# Fitting an antibody to a VOC domain protein

The target is a VOC domain-containing protein from Bacteroidota. Its site combines two helical stretches with neighbouring loops and strands.

Target sequence: MKVNRFITNVCSDHLQRSADFYCELFGLDKSFESDWFMLLQSDHLELGIVKRSHDIVPEKYKHKASGFYLTFVVNNVETVHQKLIKTRYPIVDPPQDTFYGQRRMLITDPDGTLIDISSPVEGFQFE

Starting antibody Fv: VH: QVQLVQSGAEVKKPGASVKVSCKASGYTFGYETLNWVRQAPGQGLEWMGWIYPYESITNYAQKVQGRVTMTADTSTSTAYMDLRSLRSDDTAVYYCARFLQRLNSDDEDNKDVWGQGTTVTVSS VL: DIVMTQTPLSLSVTPGQPASISCKSSQSVKSLFLIDDLYWYLQKPGQPPQLLIYEASNRYSGVPDRFSGSGSGTDFTLKISRVEAEDVGIYYCMQGAEDPYTFGQGTKVEIK

The two are predicted to dock like this:
């Protein structure tokens, strides 16, 4: 069995606001738009935003995300950090070097989904 | 409760300096900007700048650039605004303020909070 | 700098009547994520400003339903559906989209 596509779908109470968040912060493009679903894309990934209240989402699953988070590896996390400070966007954890060689910042998306924005630590090597 | 408590009123002569303190409680001090806003008697509100305490990053309004220093002590959750070379038109009430953070309207800790104000009078 | 222009600068209102305050910015106040970074404050005599409306149209917690904000981009309006005695003070709009943050000149609201 070969997986041809992998799409993460974020269930959202703020369809347009969530789409704008990912597009502006990570340079994704809207490749499909509707009143219940938006598909966001770049050369490297696909991200869906699904209206949480829509019937396509089963009732038991109409809750906020838990048990996972999304990681976006970017060229320079400090550039994103400066932008968030200037716009008063809440920061869960500011950029810090991790034991696994990433400089990591944590924020949340408009629906409270945890987002890891990281860039590789220069010169890091696994031992 | 989220609170910002400022130091007391000050009377200064032209050319002196003033340092106003702002002690924060009831929220996590450091990962958010703290703003300073002043208001001359009978006048509107004027933003002076902000400090991001975690990295001591500051951003000052052009009008006060070169005369103001904003600092913070995260161990005491206290911010400071030091204004130098005072002039009579610096007479104002000085406020520290934590502006509402953007997004996540469900966050109960996301409050707009102002200090009580510190009156600084500059007179010869 | 984004200039915020309020009209009128003074407003005398019969209790129970509506009031409307305009705030116009010299350029768009949309910031990151295309959100209008526009706020309305009320400053009562002898008090610090208190927030009424954030992001142009959202009522801040504890603010009565008679306050509403509208507008987008450069043209914004604060409406009070029925003015009460406790609403007396000076109303300011503020933009937080771009440094320096700027306030309108203020609109004094009085009961006549």
């Amino acid at each position: 069995m070969k997986v041809n596509r992998f799409i993460t779908n974020v269930c959202s109470d703020h369809l347009q606001r969530s789409a704008d968040f990912y597009c502006e912060l990570f340079g994704l493009d809207k490749s499909f738009e509707s009143d219940w679903f938006m598909l966001l894309q770049s050369d490297h990934l696909e991200l869906g935003i699904v209206k949480r209240s829509h019937d396509i989402v089963p009732e038991k699953y109409k809750h906020k995300a838990s048990g996972f988070y999304l990681t976006f590896v970017v060229n320079n996390v400090e550039t994103v950090h400066q932008k968030l400070i200037k716009t008063r966007y809440p920061i869960v954890d500011p950029p810090q070097d991790t034991f696994y060689g990433q400089r990591r910042m944590l924020i949340t998306d408009p629906d409270g989904t945890l987002i890891d924005i990281s860039s590789p630590v220069e010169g890091f090597q696994f031992e | 409760q989220v609170q910002l408590v400022q130091s007391g009123a000050e009377v200064k002569k032209p050319g002196a300096s003033v340092k106003v303190s702002c002690k924060a409680s009831g929220y996590t001090f450091g990962y958010e900007t703290l703003n300073w806003v002043r208001q001359a008697p009978g006048q509107g509100l004027e933003w002076m700048g902000w400090i991001y305490p975690y990295e001591s990053i500051t951003n000052y309004a052009q009008k006060v650039q070169g005369r103001v220093t904003m600092t913070a002590d995260t161990s005491t959750s206290t911010a400071y605004m030091d204004l130098r070379s005072l002039r009579s038109d610096d007479t104002a009430v000085y406020y520290c303020a934590r502006f509402l953070q953007r997004l996540n309207s469900d966050d109960e800790d996301n409050k707009d909070v102002w200090g009580q104000g510190t009156t600084v009078t500059v007179s010869s | 700098d984004i200039v915020m222009t309020q009209t009128p600068l003074s407003l005398s209102v019969t209790p129970g009547q509506p009031a409307s305050i305009s705030c116009k910015s010299s350029q768009s106040v949309k910031s990151l994520f295309l959100i209008d970074d526009l706020y309305w404050y009320l400053q009562k005599p002898g008090q610090p400003p208190q927030l009424l409306i954030y992001e142009a149209s959202n009522r801040y917690s504890g603010v009565p339903d008679r306050f509403s904000g509208s507008g987008s981009g450069t043209d914004f309006t604060l409406k009070i559906s029925r003015v009460e005695a406790e609403d007396v003070g000076i109303y300011y709009c503020m933009q937080g989209a771009e440094d320096p943050y700027t306030f309108g000149q203020g609109t004094k609201v009085e009961i006549k």

None of these binders has been made or tested; structures and outcomes alike are computed. Numbering runs sequentially along each chain, without an antibody numbering scheme. Each candidate is compared with the parent, the best design so far.

## CDR-H2 at the target's His81 and Pro94

Briefly, what does heavy-chain Tyr54→Gln do to binding?

Prediction: It impairs it. Tyrosine rests against target Pro94, while glutamine finds no steady partner, and heavy-chain Tyr52 also loses target His81. Proline often pairs well with aromatic rings, which may explain the loss.

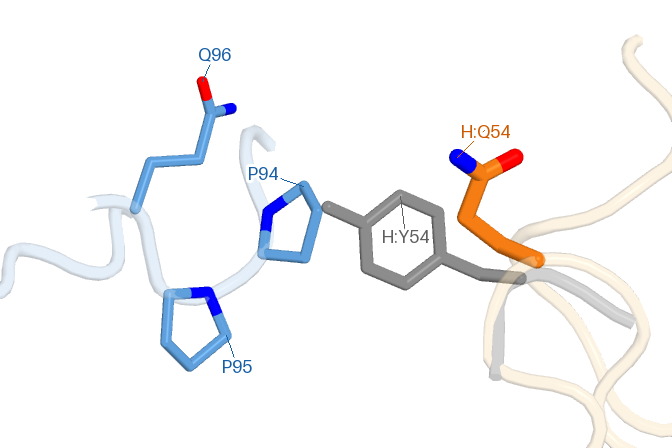
Heavy-chain Tyr54→Gln by target Pro94 and Gln96, with the old side chain gray, the new orange and the target blue. These views use one predicted model apiece and draw its polar contacts as dashes; the discussion ignores those that don't recur across predictions.

Are heavy-chain Tyr52→Phe, Tyr54→Leu and Leu103→Ile together a gain or a loss?

Prediction: Seemingly a loss. Leu54 still touches target Pro94, and Ile103 reaches Pro90. Phe52 keeps target Ile85 but, lacking a hydroxyl, gives up the hydrogen bond to His81. That may contribute, though no substitution is isolated here.

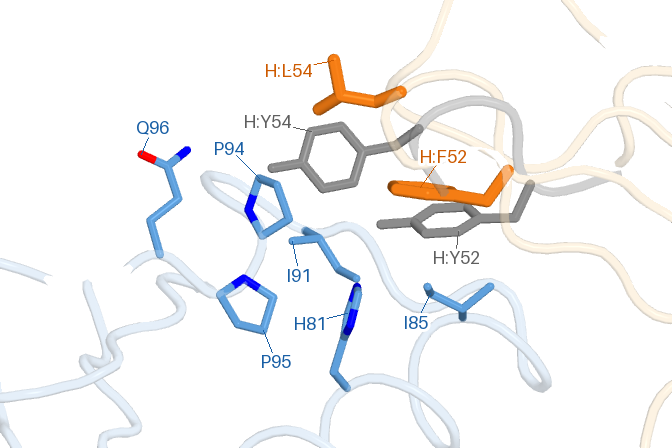
Heavy-chain Tyr52→Phe and Tyr54→Leu near target His81, Ile85 and Pro94.

## Around the target's Arg17 and Ile85

What affinity change is expected from heavy-chain Leu103→Pro?

Prediction: An increase. In CDR-H3, leucine only grazes target Arg17, whereas proline's backbone hydrogen-bonds to it. Heavy-chain Asn104 also gains a bond to target Tyr89. Proline may stiffen the loop in a useful shape. This candidate becomes the parent.

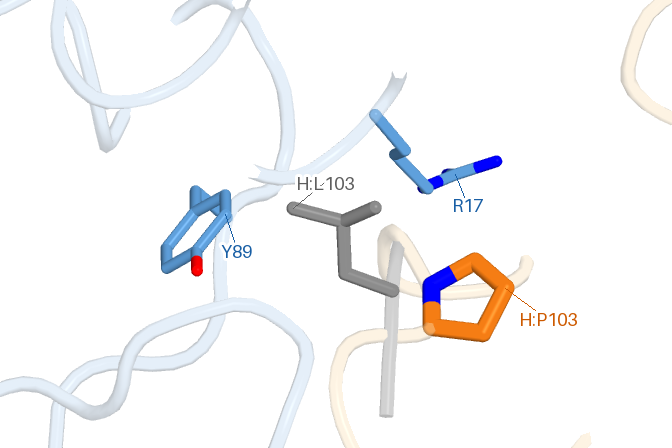
Heavy-chain Leu103→Pro with target Arg17 and Tyr89.

What happens to binding with heavy-chain Tyr31→Phe, Tyr52→Phe and Ile57→Leu, plus light-chain Glu55→Trp?

Prediction: It likely goes down. Phe31 keeps target Pro94, and Leu57 remains peripheral. Phe52 packs more widely but loses its bond to target His81, while Trp55 forfeits a salt bridge with Arg17. The extra packing apparently cannot replace these polar links.

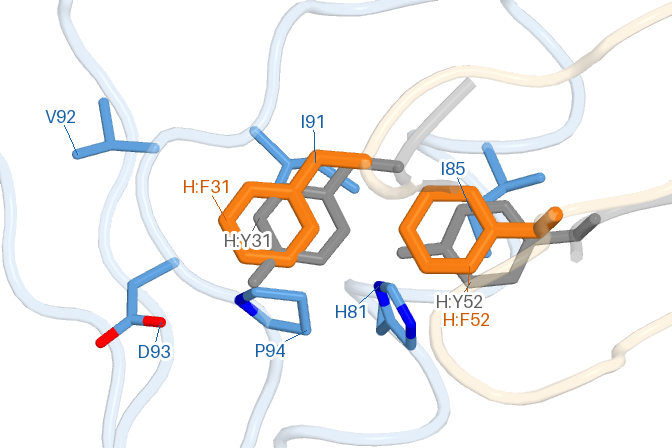
Heavy-chain Tyr52→Phe and Tyr31→Phe near target His81, Ile85, Ile91 and Pro94.

Does the binder attach better after heavy-chain Thr33→Gln and Tyr52→Arg, plus light-chain Phe33→Tyr?

Prediction: No, far less well. Gln33 and Arg52 hydrogen-bond to the target backbone around Ile85, but the binder shifts. Position 52 loses target His81, heavy-chain Tyr31 leaves Pro94, and light-chain Tyr33 lacks phenylalanine's contact with Leu25. The new bonds seem to cost the original fit.

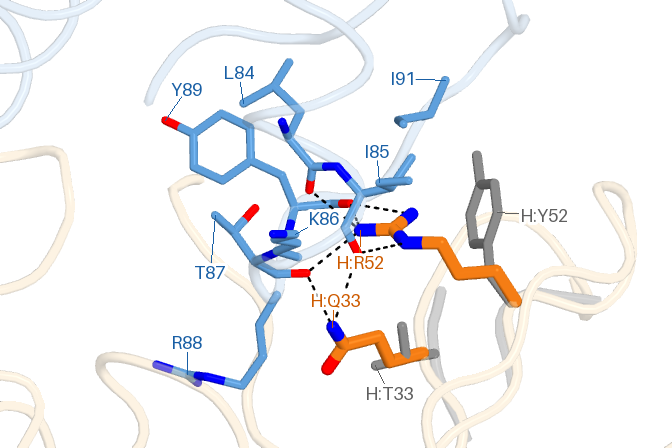
Heavy-chain Tyr52→Arg and Thr33→Gln along target Leu84 to Tyr89, with the old binder overlaid on the new pose.

## CDR-H3 and the surrounding loops

Is heavy-chain Asn104→Gln a gain-of-affinity substitution?

Prediction: No, affinity is about unchanged. The longer amide keeps asparagine's hydrogen bonds to target Tyr89 and Thr108. Heavy-chain Ser105 gains bonds to target Pro110 while Pro103 loses its bond to Arg17, perhaps an even trade.

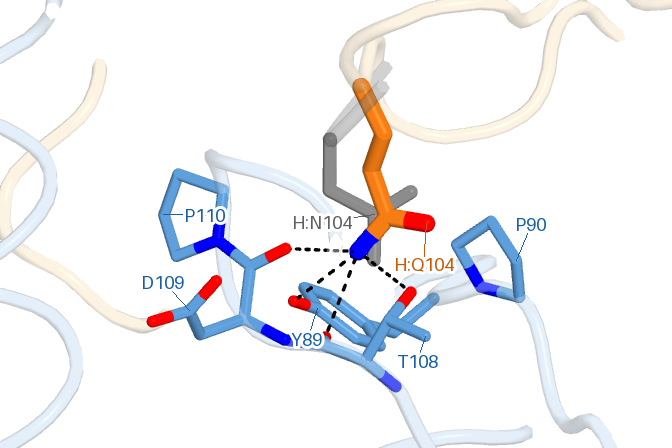
Heavy-chain Asn104→Gln among target Tyr89, Pro90, Thr108 and Pro110.

In short, how does heavy-chain Asn104→Tyr affect binding?

Prediction: It impairs it severely. Asparagine's contacts with target Tyr89, Pro90, Thr108 and Pro110 all vanish, as does the bond from heavy-chain Pro103 to target Arg17. The ring is probably too bulky for this spot.

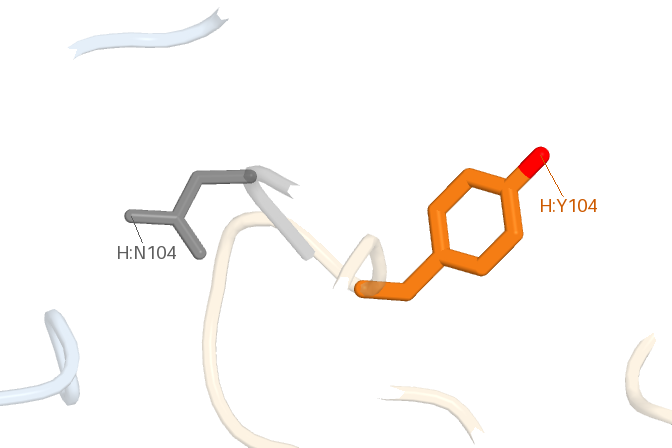
Heavy-chain Asn104→Tyr, with the old binder overlaid on the new pose and no target residue near enough to draw.

Do heavy-chain Thr33→Ala, Tyr52→Glu and Ser105→Glu, with light-chain Leu34→Tyr, add up to a gain or a loss?

Prediction: A loss, it seems. Glu105 forms a salt bridge with target Lys64, and Ala33 stays marginal. However, Glu52 loses target His81, Tyr34 loosens leucine's contact with Glu24, and light-chain Glu55 loses Arg17. These losses may outweigh the new bridge.

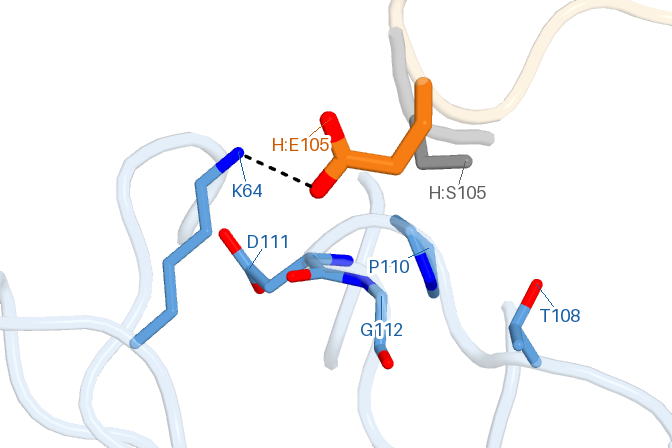
Heavy-chain Ser105→Glu near target Lys64, Pro110 and Gly112.

How should affinity change with heavy-chain Tyr31→Trp plus light-chain Leu32→Gln and Tyr39→Thr?

Prediction: A large decrease. Trp31 trades target Pro94 for Ile91 and Val92, Gln32 adds a hydrogen bond to Thr87, and the short Thr39 loses touch with Arg88. The binder shifts and heavy-chain Tyr52 leaves target His81, suggesting that the combination unseats it.

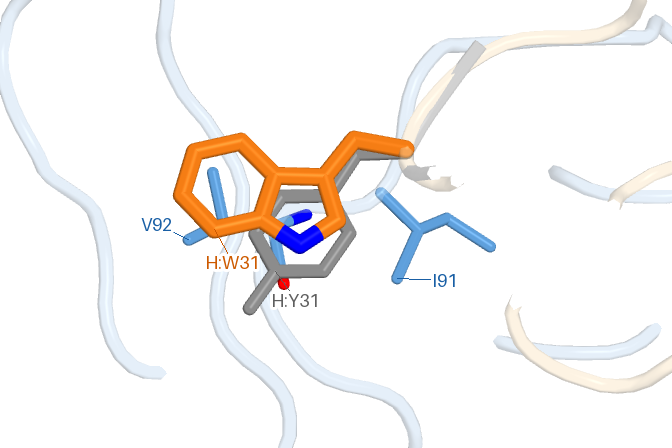
Heavy-chain Tyr31→Trp by target Ile91 and Val92, with the old binder overlaid on the new pose.

Where does binding go with heavy-chain Arg102→Ile, Asn104→Leu and Ser105→Glu?

Prediction: It likely goes up. Ile102 keeps the backbone bond to target Arg88 while removing a positive charge beside it. Leu104 gives up asparagine's hydrogen bonds but still packs against target Tyr89 and Pro90. Glu105 and neighbouring Asp106 both form salt bridges with target Lys64. Better charge matching may help, though the credit cannot be divided. All three are carried forward.

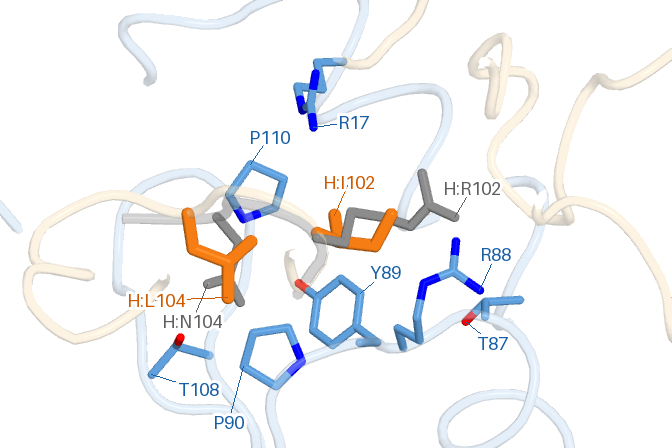
Heavy-chain Asn104→Leu and Arg102→Ile near target Arg88, Tyr89 and Pro90.

Does heavy-chain Leu104→Val make the binder attach better?

Prediction: No, less well. Valine loses leucine's hold on target Tyr89 and Pro90, and heavy-chain Ile102 also leaves Tyr89. The shorter side chain may reach this surface less reliably.

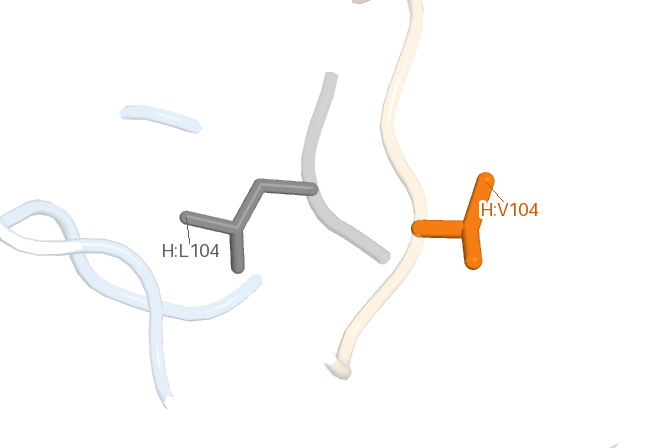
Heavy-chain Leu104→Val, with the old binder overlaid on the new pose and no target residue within drawing range.

## The rim and the target's Arg88

Do heavy-chain Tyr54→Trp and Asp107→Tyr, with light-chain Ser31→Asn and Leu34→Lys, raise affinity?

Prediction: Yes, affinity improves. Trp54 extends from target Pro94 to Gln96, and Tyr107 reaches Pro90, where aspartate had no steady contact. Lys34 lies against acidic target Asp20 as well as Glu24, while position 31 stays unengaged. Rings on prolines and a positive charge beside acids plausibly both help. This candidate is the new parent.

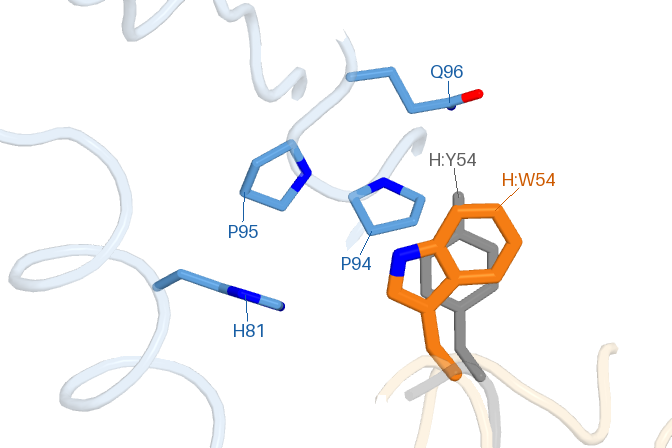
Heavy-chain Tyr54→Trp near target His81, Pro94 and Gln96.

Briefly, what do heavy-chain Glu55→Tyr and Leu104→Val, plus light-chain Lys34→Leu and Asp37→Glu, do to binding?

Prediction: Little or nothing. Tyr55 replaces a like-charge pairing with target Glu78 by hydrogen bonds to Glu78 and Arg103. Leu34 loses target Asp20, and Glu37 preserves the Arg88 salt bridge. Val104 does reach target Tyr89 and Pro90 here, so its fit seems to depend on context. Gains and losses may cancel, and the parent stays.

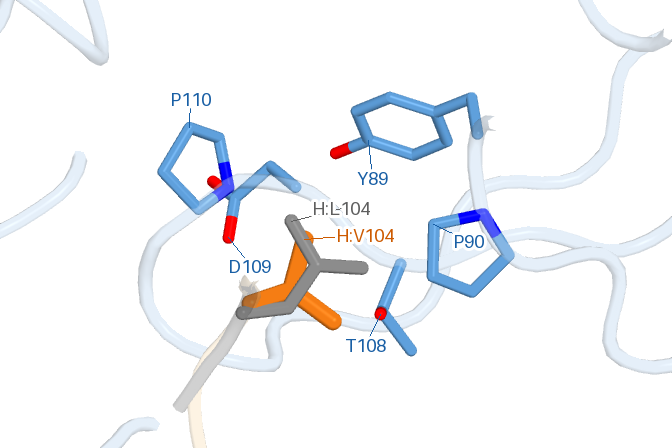
Heavy-chain Leu104→Val among target Tyr89, Pro90 and Pro110.

Is heavy-chain Glu55→Leu with light-chain Ile35→Phe and Tyr39→Lys a gain or a loss?

Prediction: Apparently a loss. Leu55 removes the negative charge near target Glu78 and meets His81, while Phe35 settles against Arg17. But Lys39 replaces a hydrogen bond to target Arg88 with a nearby positive charge, a plausible source of repulsion.

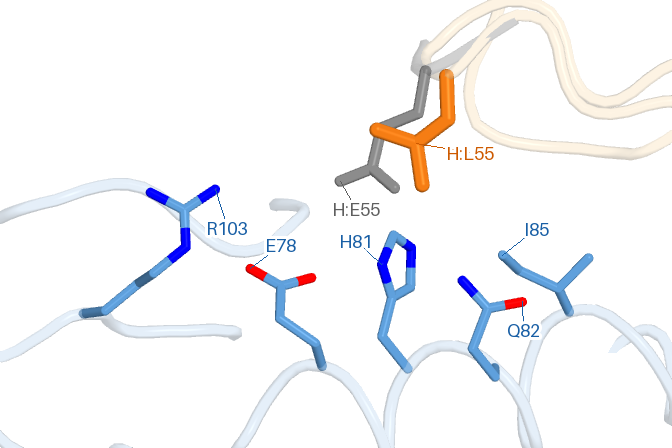
Heavy-chain Glu55→Leu near target Glu78, His81 and Ile85.

What affinity change is expected from heavy-chain Tyr31→Asp and Ile102→Thr, plus light-chain Leu32→Tyr and Gly96→Asp?

Prediction: A steep decrease. Thr102 and Tyr32 add hydrogen bonds, but Asp31 abandons target Val92 and Pro94. Asp96 forms a salt bridge with target Arg88 while light-chain Asp37 and Tyr39 lose their links to it. The new acid may displace existing partners.

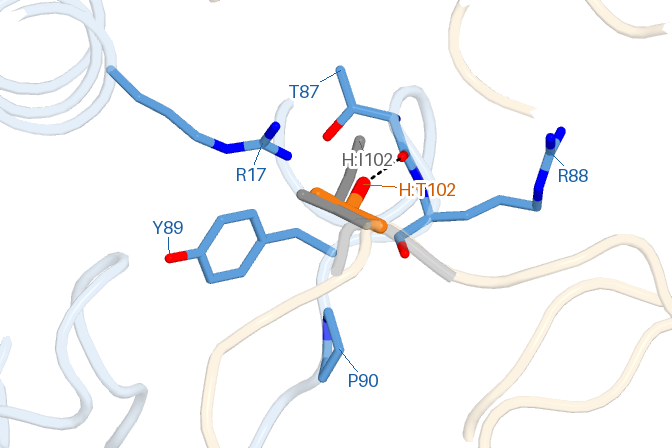
Heavy-chain Ile102→Thr beside target Thr87, Arg88 and Tyr89.

What happens to binding with heavy-chain Glu105→Lys?

Prediction: It likely stays put. Glutamate pairs with target Lys64 but sits near Asp13; lysine pairs with Asp13 but sits near target Arg52. Both keep the backbone bond to target Pro110. This mixed patch seems to accept either charge.

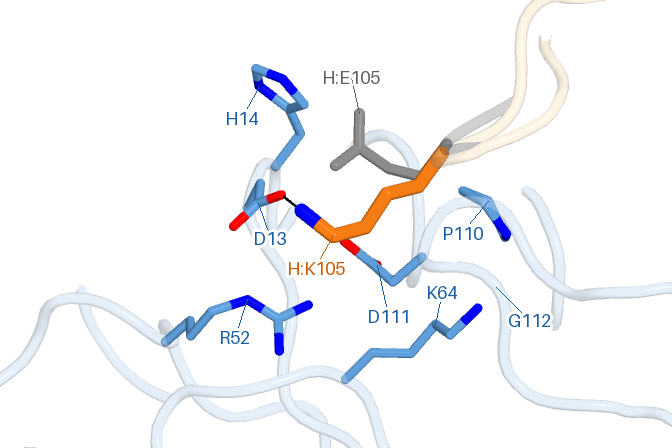
Heavy-chain Glu105→Lys among target Asp13, Arg52, Lys64 and Pro110.

## What this target wants

The best design carries heavy-chain Tyr54→Trp, Arg102→Ile, Leu103→Pro, Asn104→Leu, Ser105→Glu and Asp107→Tyr, plus light-chain Ser31→Asn and Leu34→Lys. Its predicted binding is far better than the starting antibody's, with a confidently modelled interface.

Final sequence: VH: QVQLVQSGAEVKKPGASVKVSCKASGYTFGYETLNWVRQAPGQGLEWMGWIYPWESITNYAQKVQGRVTMTADTSTSTAYMDLRSLRSDDTAVYYCARFLQIPLEDYEDNKDVWGQGTTVTVSS VL: DIVMTQTPLSLSVTPGQPASISCKSSQSVKNLFKIDDLYWYLQKPGQPPQLLIYEASNRYSGVPDRFSGSGSGTDFTLKISRVEAEDVGIYYCMQGAEDPYTFGQGTKVEIK

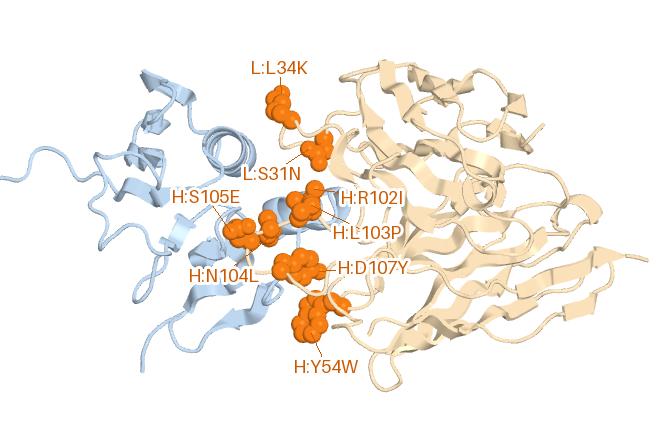
The final complex, with the target pale blue, the binder pale orange and substituted side chains as orange spheres.

The predictions favor keeping target Arg88 surrounded by light-chain Asp37, Tyr39, Gly96 and Tyr101 and the CDR-H3 backbone. They also favor aromatic residues at heavy-chain 31, 54 and 107 against target Pro94 and Pro90, and heavy-chain Tyr52 against target His81 and Ile85. Every candidate replacing Tyr52 fares worse, though always with other substitutions present.

In CDR-H3, the preferred pattern is proline at 103 between medium-sized hydrophobic residues facing target Tyr89, with either charge tolerated at 105. In the light chain, it is Phe33 against target Phe21 and Leu25, Lys34 beside the acidic helix, and Glu55 paired with target Arg17.

The predictions argue against a bulky ring at heavy-chain 104, glutamine at heavy-chain 54, positive charge beside target Arg88, and new hydrogen bonds that come at the expense of the established fit.